# Tuning a nanobody against a wild wheat FHA domain protein

The starting design is a 113-residue nanobody. Its target is an FHA domain-containing protein from Triticum urartu, possibly just one domain of it. All structures and effects on binding here are a prediction model's plausible guesses, not measurements.

Target sequence: MSGMNAGMGSARGDQLDAGFAKLQGEDFQYIMQSYEIIVGRNSKKGNVDLDLSAVGGDRDVSRRHARIFYDFQHRSFALEVLGQHGCYVQRVLHRPGDDPVKLKSQDLIQIGQTQFYFLLPARPIFASFAGEETP

Starting nanobody: DVQLQASGGGSVQAGGSLRLSCVASQNLFGNPFLGWYRQVPGSQRERVALIVGDNIKYAGSVEGRFTISRDNAKNSIYLQMNNLKPEDSAVYYCRAFGWDDYWGQGTQVTVSS

A model of the two together, with the target as the first chain:
Amino acid sequence: MSGMNAGMGSARGDQLDAGFAKLQGEDFQYIMQSYEIIVGRNSKKGNVDLDLSAVGGDRDVSRRHARIFYDFQHRSFALEVLGQHGCYVQRVLHRPGDDPVKLKSQDLIQIGQTQFYFLLPARPIFASFAGEETP
Amino acid sequence: DVQLQASGGGSVQAGGSLRLSCVASQNLFGNPFLGWYRQVPGSQRERVALIVGDNIKYAGSVEGRFTISRDNAKNSIYLQMNNLKPEDSAVYYCRAFGWDDYWGQGTQVTVSS
């Protein structure tokens, strides 16, 4: 199960060139076009939304390693750690069982040996995203 | 919109130095990736140096010889190139990317043996 609905979050035509959020590494980008993605590595047992083995390395990366999602209650994106080796967010290690970590634009995420930034649009696509409070 | 203007290229003999500059028309604080790339005709553009937030990375072929830096007050990034080799000859492009992706127009570096 990869999203809130089978058809994904609705993106209108005037928003085709912008997603809800972007994950930007040195040599890859991933545009989130749903309110939830699973980050990890693909295997014979299943695929994830962002496959770190395809963009870097899978050392210390679980098949389902992190869930990045929009928390509607708190009106911000967050990261839930699923993988046993954890995730660094802004250089602080988080482990499975910890509360989800609130994400801000330009937070640095590291999973295994792969680093990438969590990015929000400089100009909000939807003015109501509470997690984008940096003027 | 952001425009990147690269300059400082030229011809130099092997062992020489050049300093490339890239000036942005707007500040670069919103782009966590700032870098220099180079391209030889007929080849793919390759990364030379990259600022990633607070960290700096270099291609192995230039490490120890090239230094990337930034000056936020001047909306600029630089590439100091020392001990230049003929294989460093290329068009050098600056890049600022994050949510958007901006490239400079390039500046030619030619190193003669």

Residues are numbered sequentially along each chain, not by an antibody scheme. All three binding loops meet the target. In CDR3, Trp99 lies against target Ala21, Lys22, Leu119, Leu120 and Pro121, and the backbone at 98 and 99 hydrogen-bonds to that lysine. In CDR1, Pro32 and Phe33 rest on target Tyr117, while the Gly30 backbone bonds to target Gln106. Framework Arg47 and CDR2 Lys57 form salt bridges with an acidic target loop carrying Glu26 and Asp27, and the binder's Asp54 pairs with target Arg91.

Each variant is built on, and compared with, the best design so far, called the incumbent. Mutations are always in the binder.

## 1. Leu50 to Asn, Asn55 to Gln

This variant ranks worse. Leu50 rests against target Glu26, which the polar Asn50 hardly reaches, and Val52 loses its packing on target Tyr117. Gln55 adds a hydrogen bond to target Gln115, apparently too little to compensate. Both mutations are dropped.

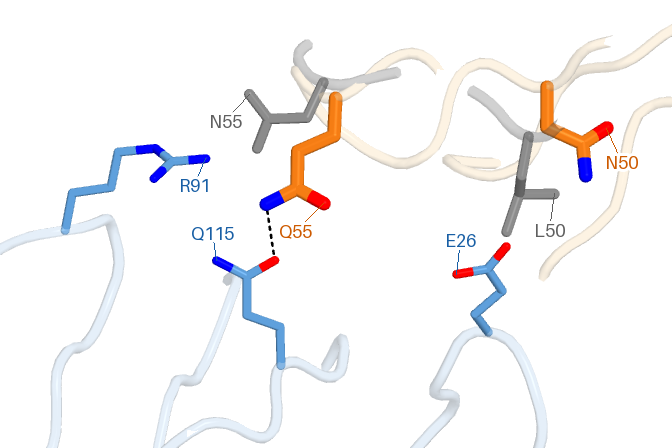
Leu50 to Asn and Asn55 to Gln, with old side chains gray, new ones orange, and target Glu26, Arg91 and Gln115 blue. These views use one predicted model apiece and draw its polar contacts as dashes; the text follows the consensus of the predictions, so the two can differ.

## 2. Trp99 to Tyr

The mutation ranks better and is carried forward. Tyrosine keeps the backbone bond to target Lys22 and most of tryptophan's packing, trading target Ala21 for Phe20. It also hydrogen-bonds to the backbone of that phenylalanine. A ring tipped with a hydroxyl seems to suit this site, where greasy side chains lie beside accessible backbone.

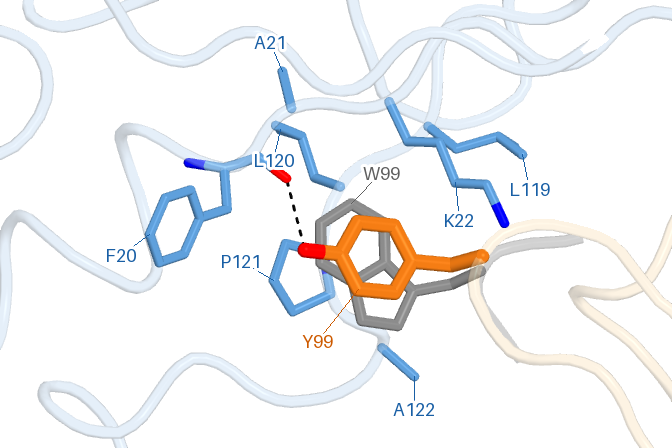
Trp99 to Tyr among target Phe20, Lys22, Leu119 and Pro121.

## 3. Pro32 to Val, Val52 to Ile, Tyr99 to Trp

Together these rank worse. Val32 adds packing on target Gln106, and Ile52 fills out against target Glu26 and Tyr117. Trp99, however, gives up the bond to the target's Phe20 backbone. Since variant 2 isolates that exchange, it is the likeliest cost.

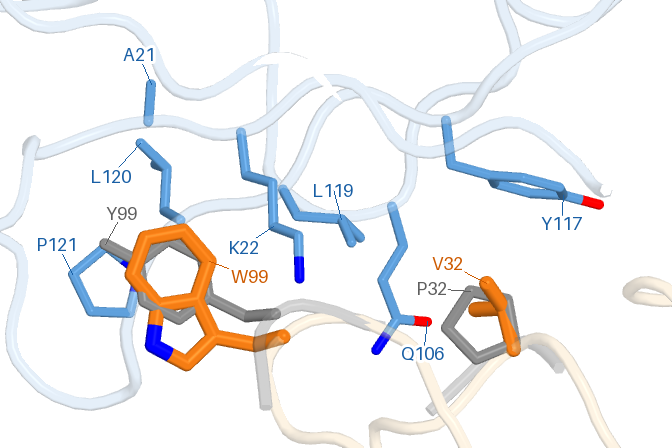
Tyr99 to Trp and Pro32 to Val, with target Lys22, Gln106, Tyr117 and Leu119.

## 4. Pro32 to Val, Phe33 to Met, Val52 to Ile, Tyr99 to Trp

The incumbent stays, as this set ranks worse. Trp99 again lacks tyrosine's extra bond. Val32 now makes no lasting contact, Met33 misses the target Glu26 that Phe33 touches, and Gly30 loses its bond to target Gln106. The methionine's own effect cannot be separated out.

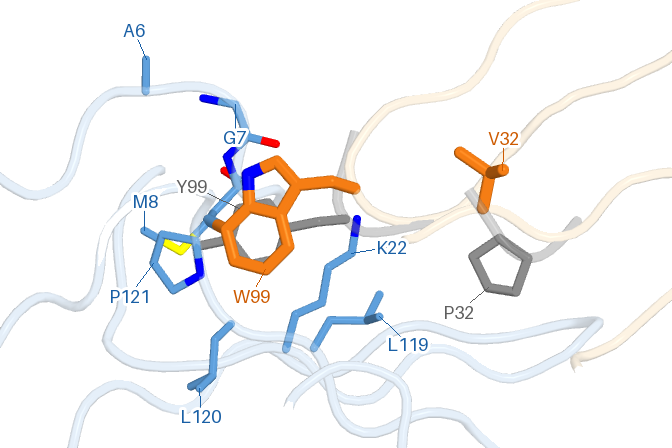
Tyr99 to Trp and Pro32 to Val, with target Lys22, Leu119, Leu120 and Pro121.

## 5. Phe97 to Gln

The ranking is essentially unchanged, and Phe97 stays. The ring's packing on target Gln24 is replaced by a hydrogen bond to the same residue, while Tyr99 loses its bond to target Phe20. The gains and losses appear to balance.

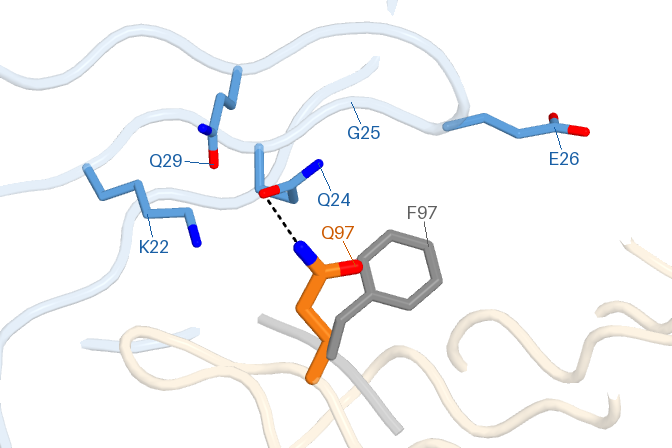
Phe97 to Gln beside target Lys22, Gln24 and Glu26.

## 6. Pro32 to Leu, Tyr99 to Leu

This pair ranks worse and is discarded. Leu32 adds packing on target Gln106, but Leu99 reaches only target Lys22 and Leu119, leaving Phe20, Leu120 and Pro121 untouched. Leucine is probably too short for the site, and it has no hydroxyl. The binder's Arg47 also loses its salt bridge to target Asp27.

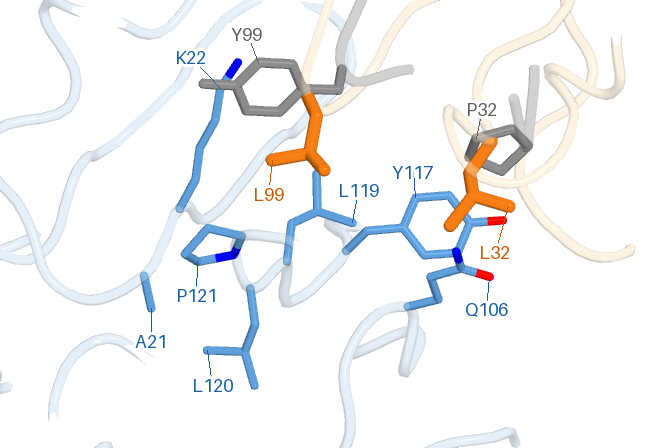
Tyr99 to Leu and Pro32 to Leu, with target Lys22, Gln106, Tyr117 and Leu119.

## 7. Phe29 to Glu, Asp100 to Phe

The variant ranks better and becomes the incumbent. Neither old residue holds a steady contact. Glu29 takes over from Gly30 in bonding through its backbone to target Gln106, and Phe100 brushes target Asp14 and Leu16. Removing a negative charge near that aspartate may help, but such small contact changes do not clearly explain the gain.

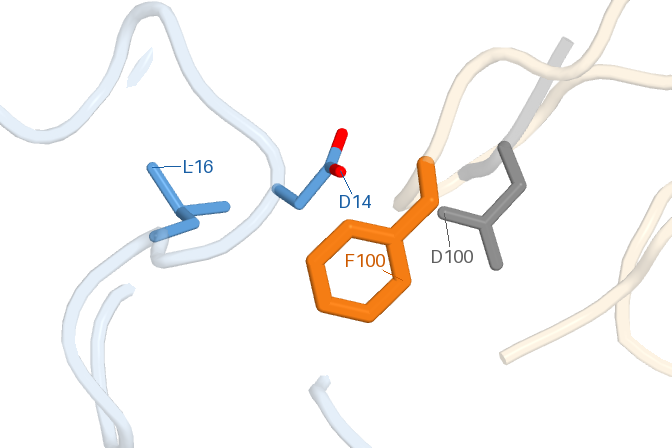
Asp100 to Phe near target Asp14 and Leu16.

## 8. Pro32 to Val, Phe33 to Met, Val52 to Asn, Phe97 to Gln

These four rank better, and all are kept. Where Val52 only leans on target Glu26, the amide of Asn52 hydrogen-bonds to both Glu26 and Tyr117. Val32 extends its packing to target Gln106, Met33 retains target Gln24 and Glu26 but leaves Gly25 and Tyr117, and Gln97 only grazes Gln24. Tyr99 moves its hydrogen bond to the target's Gly19 backbone.

Asn52 is an appealing explanation, though it is never tested alone. Val32 and Met33 also appear in variant 4, a reminder that a losing combination does not condemn each member.

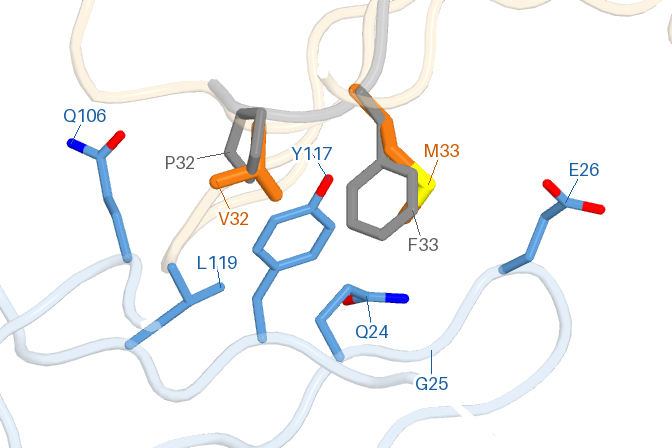
Phe33 to Met and Pro32 to Val, with target Gln24, Glu26, Gln106 and Tyr117.

## 9. Leu28 to Met, Asp101 to Thr

The pair ranks about level with the incumbent and is not adopted. Position 28 has no steady contact either way, and Thr101 just reaches target Gly13 and Asp14. The binder shifts, letting Gln97 bond to target Gln24 but breaking the backbone bonds from Gly53 to target Tyr117 and Gly98 to target Lys22.

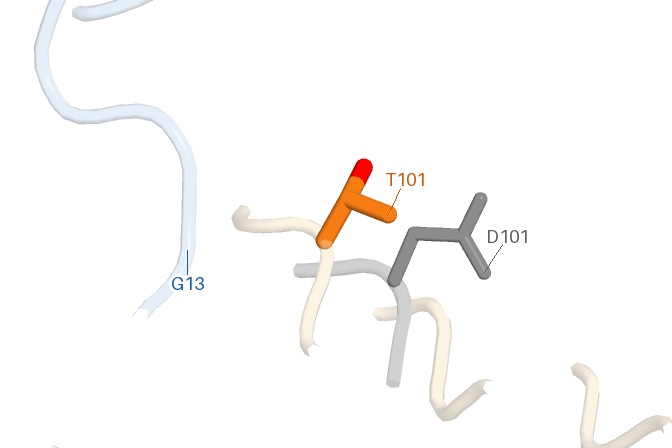
Asp101 to Thr near target Gly13.

## 10. Asp101 to Thr

Alone, this mutation also leaves the ranking about the same, so Asp101 remains. The pose moves, and Gln97 again engages target Gln24, while Gly98 loses its bond and Asp54 parts from target Arg91. Threonine seems to rearrange contacts without net benefit.

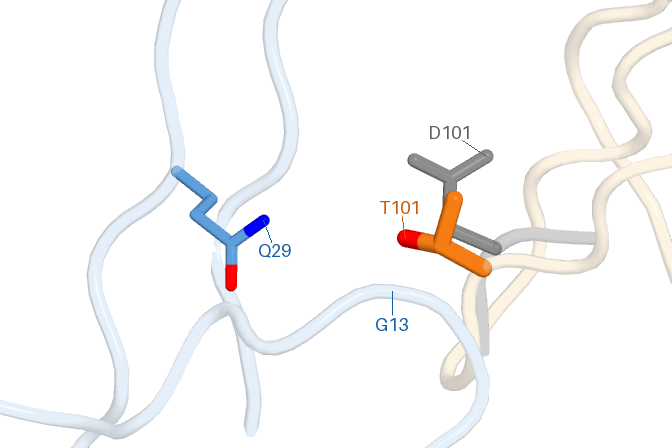
Asp101 to Thr, with target Gly13 and Gln29.

## 11. Val32 to Ile, Lys57 to Glu, Tyr99 to Phe, Tyr102 to Phe

This combination ranks far worse. Reversing the charge at 57 ends the salt bridge with target Glu26, and in a shifted pose Glu57 pairs with target Arg91 instead. Phe99 lacks the hydroxyl for bonding to the target backbone at Ala18 and Gly19. Ile32 trades packing on target Gln106, Tyr117 and Leu119 for a backbone bond to Gln106, and Phe102 has no steady contact. Several of these losses could share the blame.

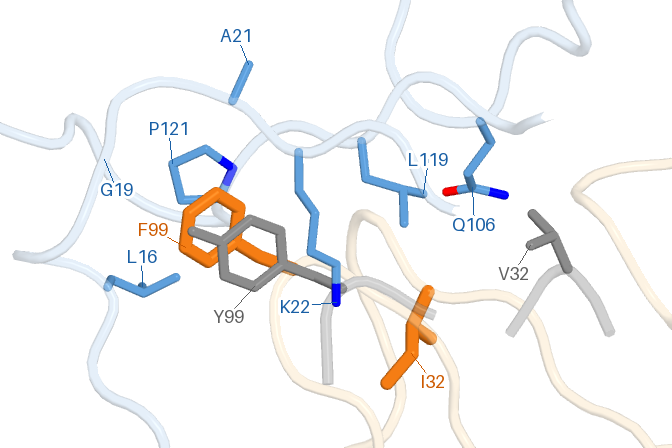
Tyr99 to Phe and Val32 to Ile, with target Gly19, Lys22, Gln106 and Leu119.

## 12. Asn52 to Gly, Tyr102 to Leu

The result ranks worse. With no side chain, Gly52 forfeits the hydrogen bonds to target Glu26 and Tyr117, and the pose shifts. Tyr102 only skims target Gly7 and Gly9, a touch that leucine loses, so the missing amide is the more likely cause.

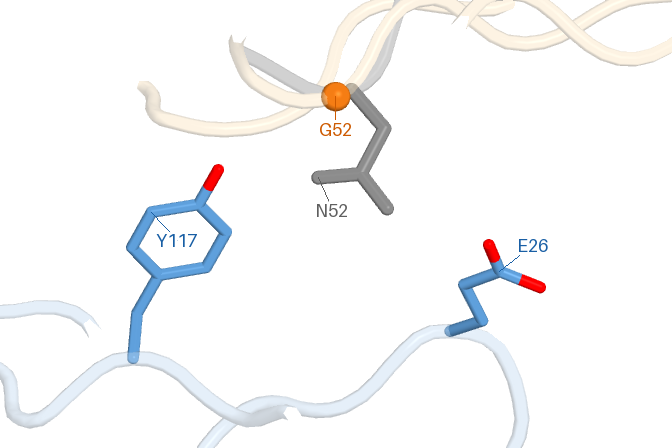
Asn52 to Gly beside target Glu26 and Tyr117.

## 13. Glu29 to Leu, Val32 to Tyr, Phe100 to Val, Tyr102 to Leu

The variant ranks far worse. The model cannot place it reliably, so its contacts offer no explanation. A bulky tyrosine might crowd the space Val32 occupies against target Gln106, Tyr117 and Leu119, but that is conjecture.

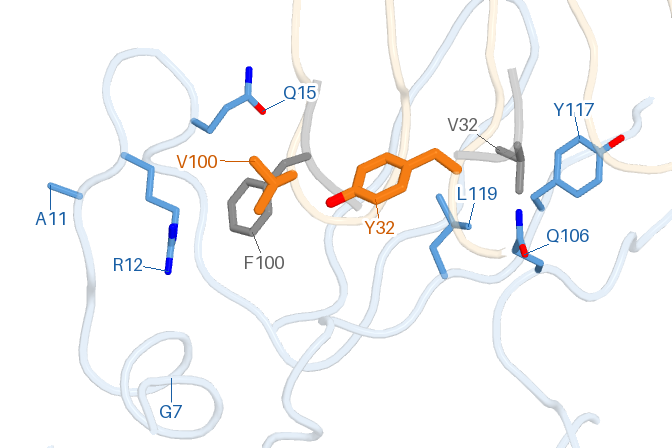
Phe100 to Val and Val32 to Tyr, with target Ala11, Gln106, Tyr117 and Leu119.

## 14. Glu29 to Met, Gly53 to Met, Tyr102 to Pro

These mutations rank far worse, again without a trustworthy binding position. In the incumbent, the backbones of Glu29 and Gly53 bond to target Gln106 and Tyr117, respectively. A side chain at 53 could obstruct that close approach, or proline could distort the base of CDR3.

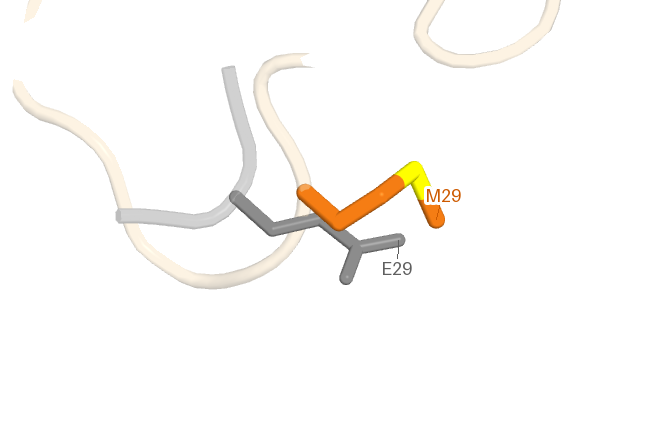
Glu29 to Met, with the variant laid onto the earlier design's pose and no target residue close enough to draw.

## 15. Gly30 to Ser, Lys57 to Gln, Gly98 to Ala, Tyr102 to Phe

Against the incumbent, this set ranks far worse. Neutral Gln57 loses hold of target Glu26, and Ala98 lacks glycine's backbone bond to target Lys22. Ser30 takes over the bond to target Gln106, while Phe102 makes no steady contact. The binder shifts, also breaking the links from Gly53 to target Tyr117 and Asp54 to target Arg91. As in variant 11, losing Lys57 accompanies a large drop without being isolated.

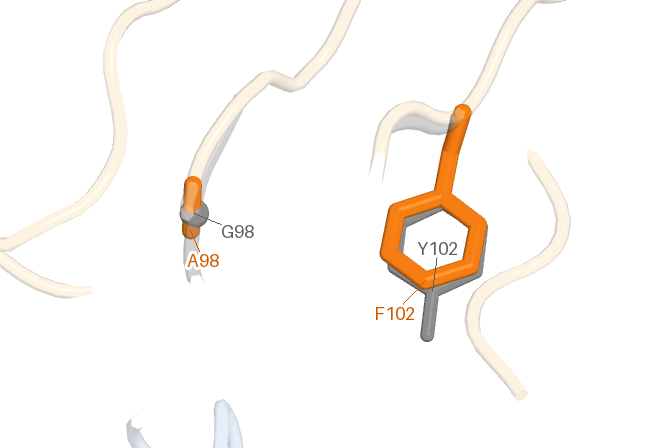
Gly98 to Ala and Tyr102 to Phe, with the old binder laid onto the new pose and no target residue close enough to draw.

## 16. Asn31 to Gln, Asn55 to Ile, Asp101 to Thr

The three rank better and are carried forward. None of the old residues has a steady contact, and the new ones add little: Gln31 grazes target Gln106, Thr101 grazes target Ala11 and Asp14, and Ile55 stays clear. As the pose shifts, Gln97 packs and bonds with target Gln24, while Gly98 loses its bond. Thr101 alone brings a similar exchange with no gain, so the contacts leave this improvement unexplained.

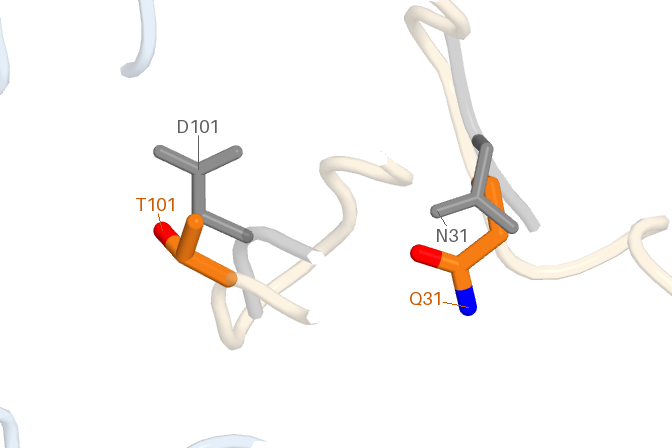
Asp101 to Thr and Asn31 to Gln, with no target residue close enough to draw.

## 17. Gly98 to Ala, Phe100 to Leu

This variant ranks worse, and the incumbent stands. Phe100 by now packs on target Asp14, a contact the smaller leucine loses. Ala98 merely brushes target Leu119, much as glycine does. The lost ring is a plausible cause, although alanine may also restrict the loop.

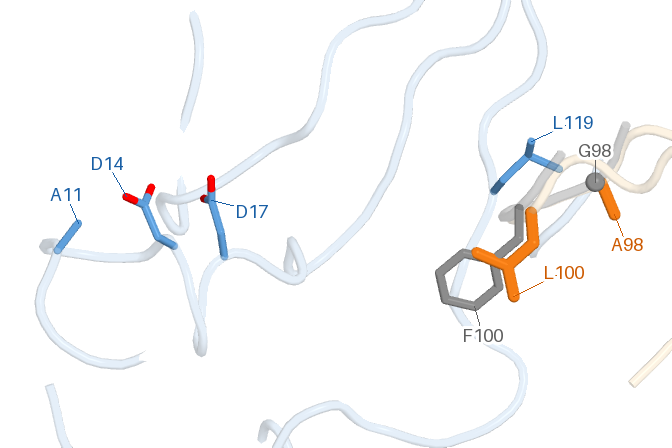
Phe100 to Leu and Gly98 to Ala, with target Ala11, Asp14, Asp17 and Leu119.

## The final design

The best design is variant 16, which accumulates the mutations of variants 2, 7, 8 and 16. It ranks far better than the start, and its interface is predicted with confidence.

Final nanobody: DVQLQASGGGSVQAGGSLRLSCVASQNLEGQVMLGWYRQVPGSQRERVALINGDIIKYAGSVEGRFTISRDNAKNSIYLQMNNLKPEDSAVYYCRAQGYFTYWGQGTQVTVSS

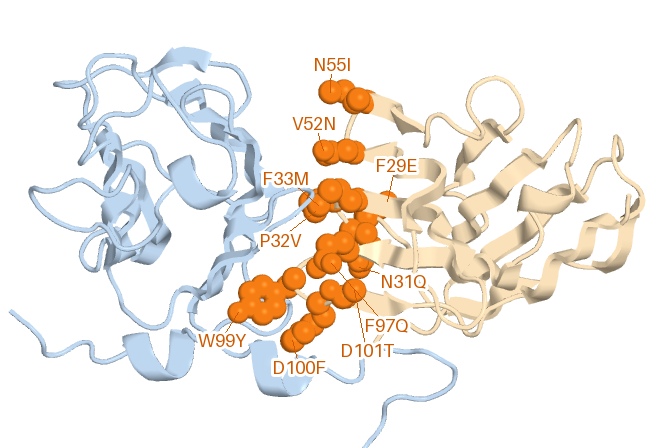
The final complex, with the target pale blue, the binder pale orange, and side chains that differ from the start as orange spheres.

## What this target wants

The clearest preference in the predictions is for tyrosine at binder position 99. Its ring packs against target Ala21, Lys22 and Leu119 to Pro121, and its hydroxyl can reach the backbone around Gly19. It outranks tryptophan in a direct test, and variants with leucine or phenylalanine there also fall behind.

Around the target's acidic Glu26 and Asp27, the predictions favor positive charge at binder positions 47 and 57, with Leu50 and Met33 packing alongside. An amide at 52 links target Glu26 to Tyr117, and compact Val32 covers target Gln106, Tyr117 and Leu119. Backbone bonds from Glu29 and Gly53 complete this side. At the CDR3 edge, Phe100 rests on target Asp14, while position 97 can meet target Gln24 with either a ring or an amide.

The predictions argue against removing the charge at 57, shrinking 50, 52 or 100, and adding side chains at Gly53 or Gly98. Every variant replacing Tyr102 also ranks worse, despite its faint contacts. These cautions come from combined mutations, so they are less certain than the preference for tyrosine over tryptophan at 99.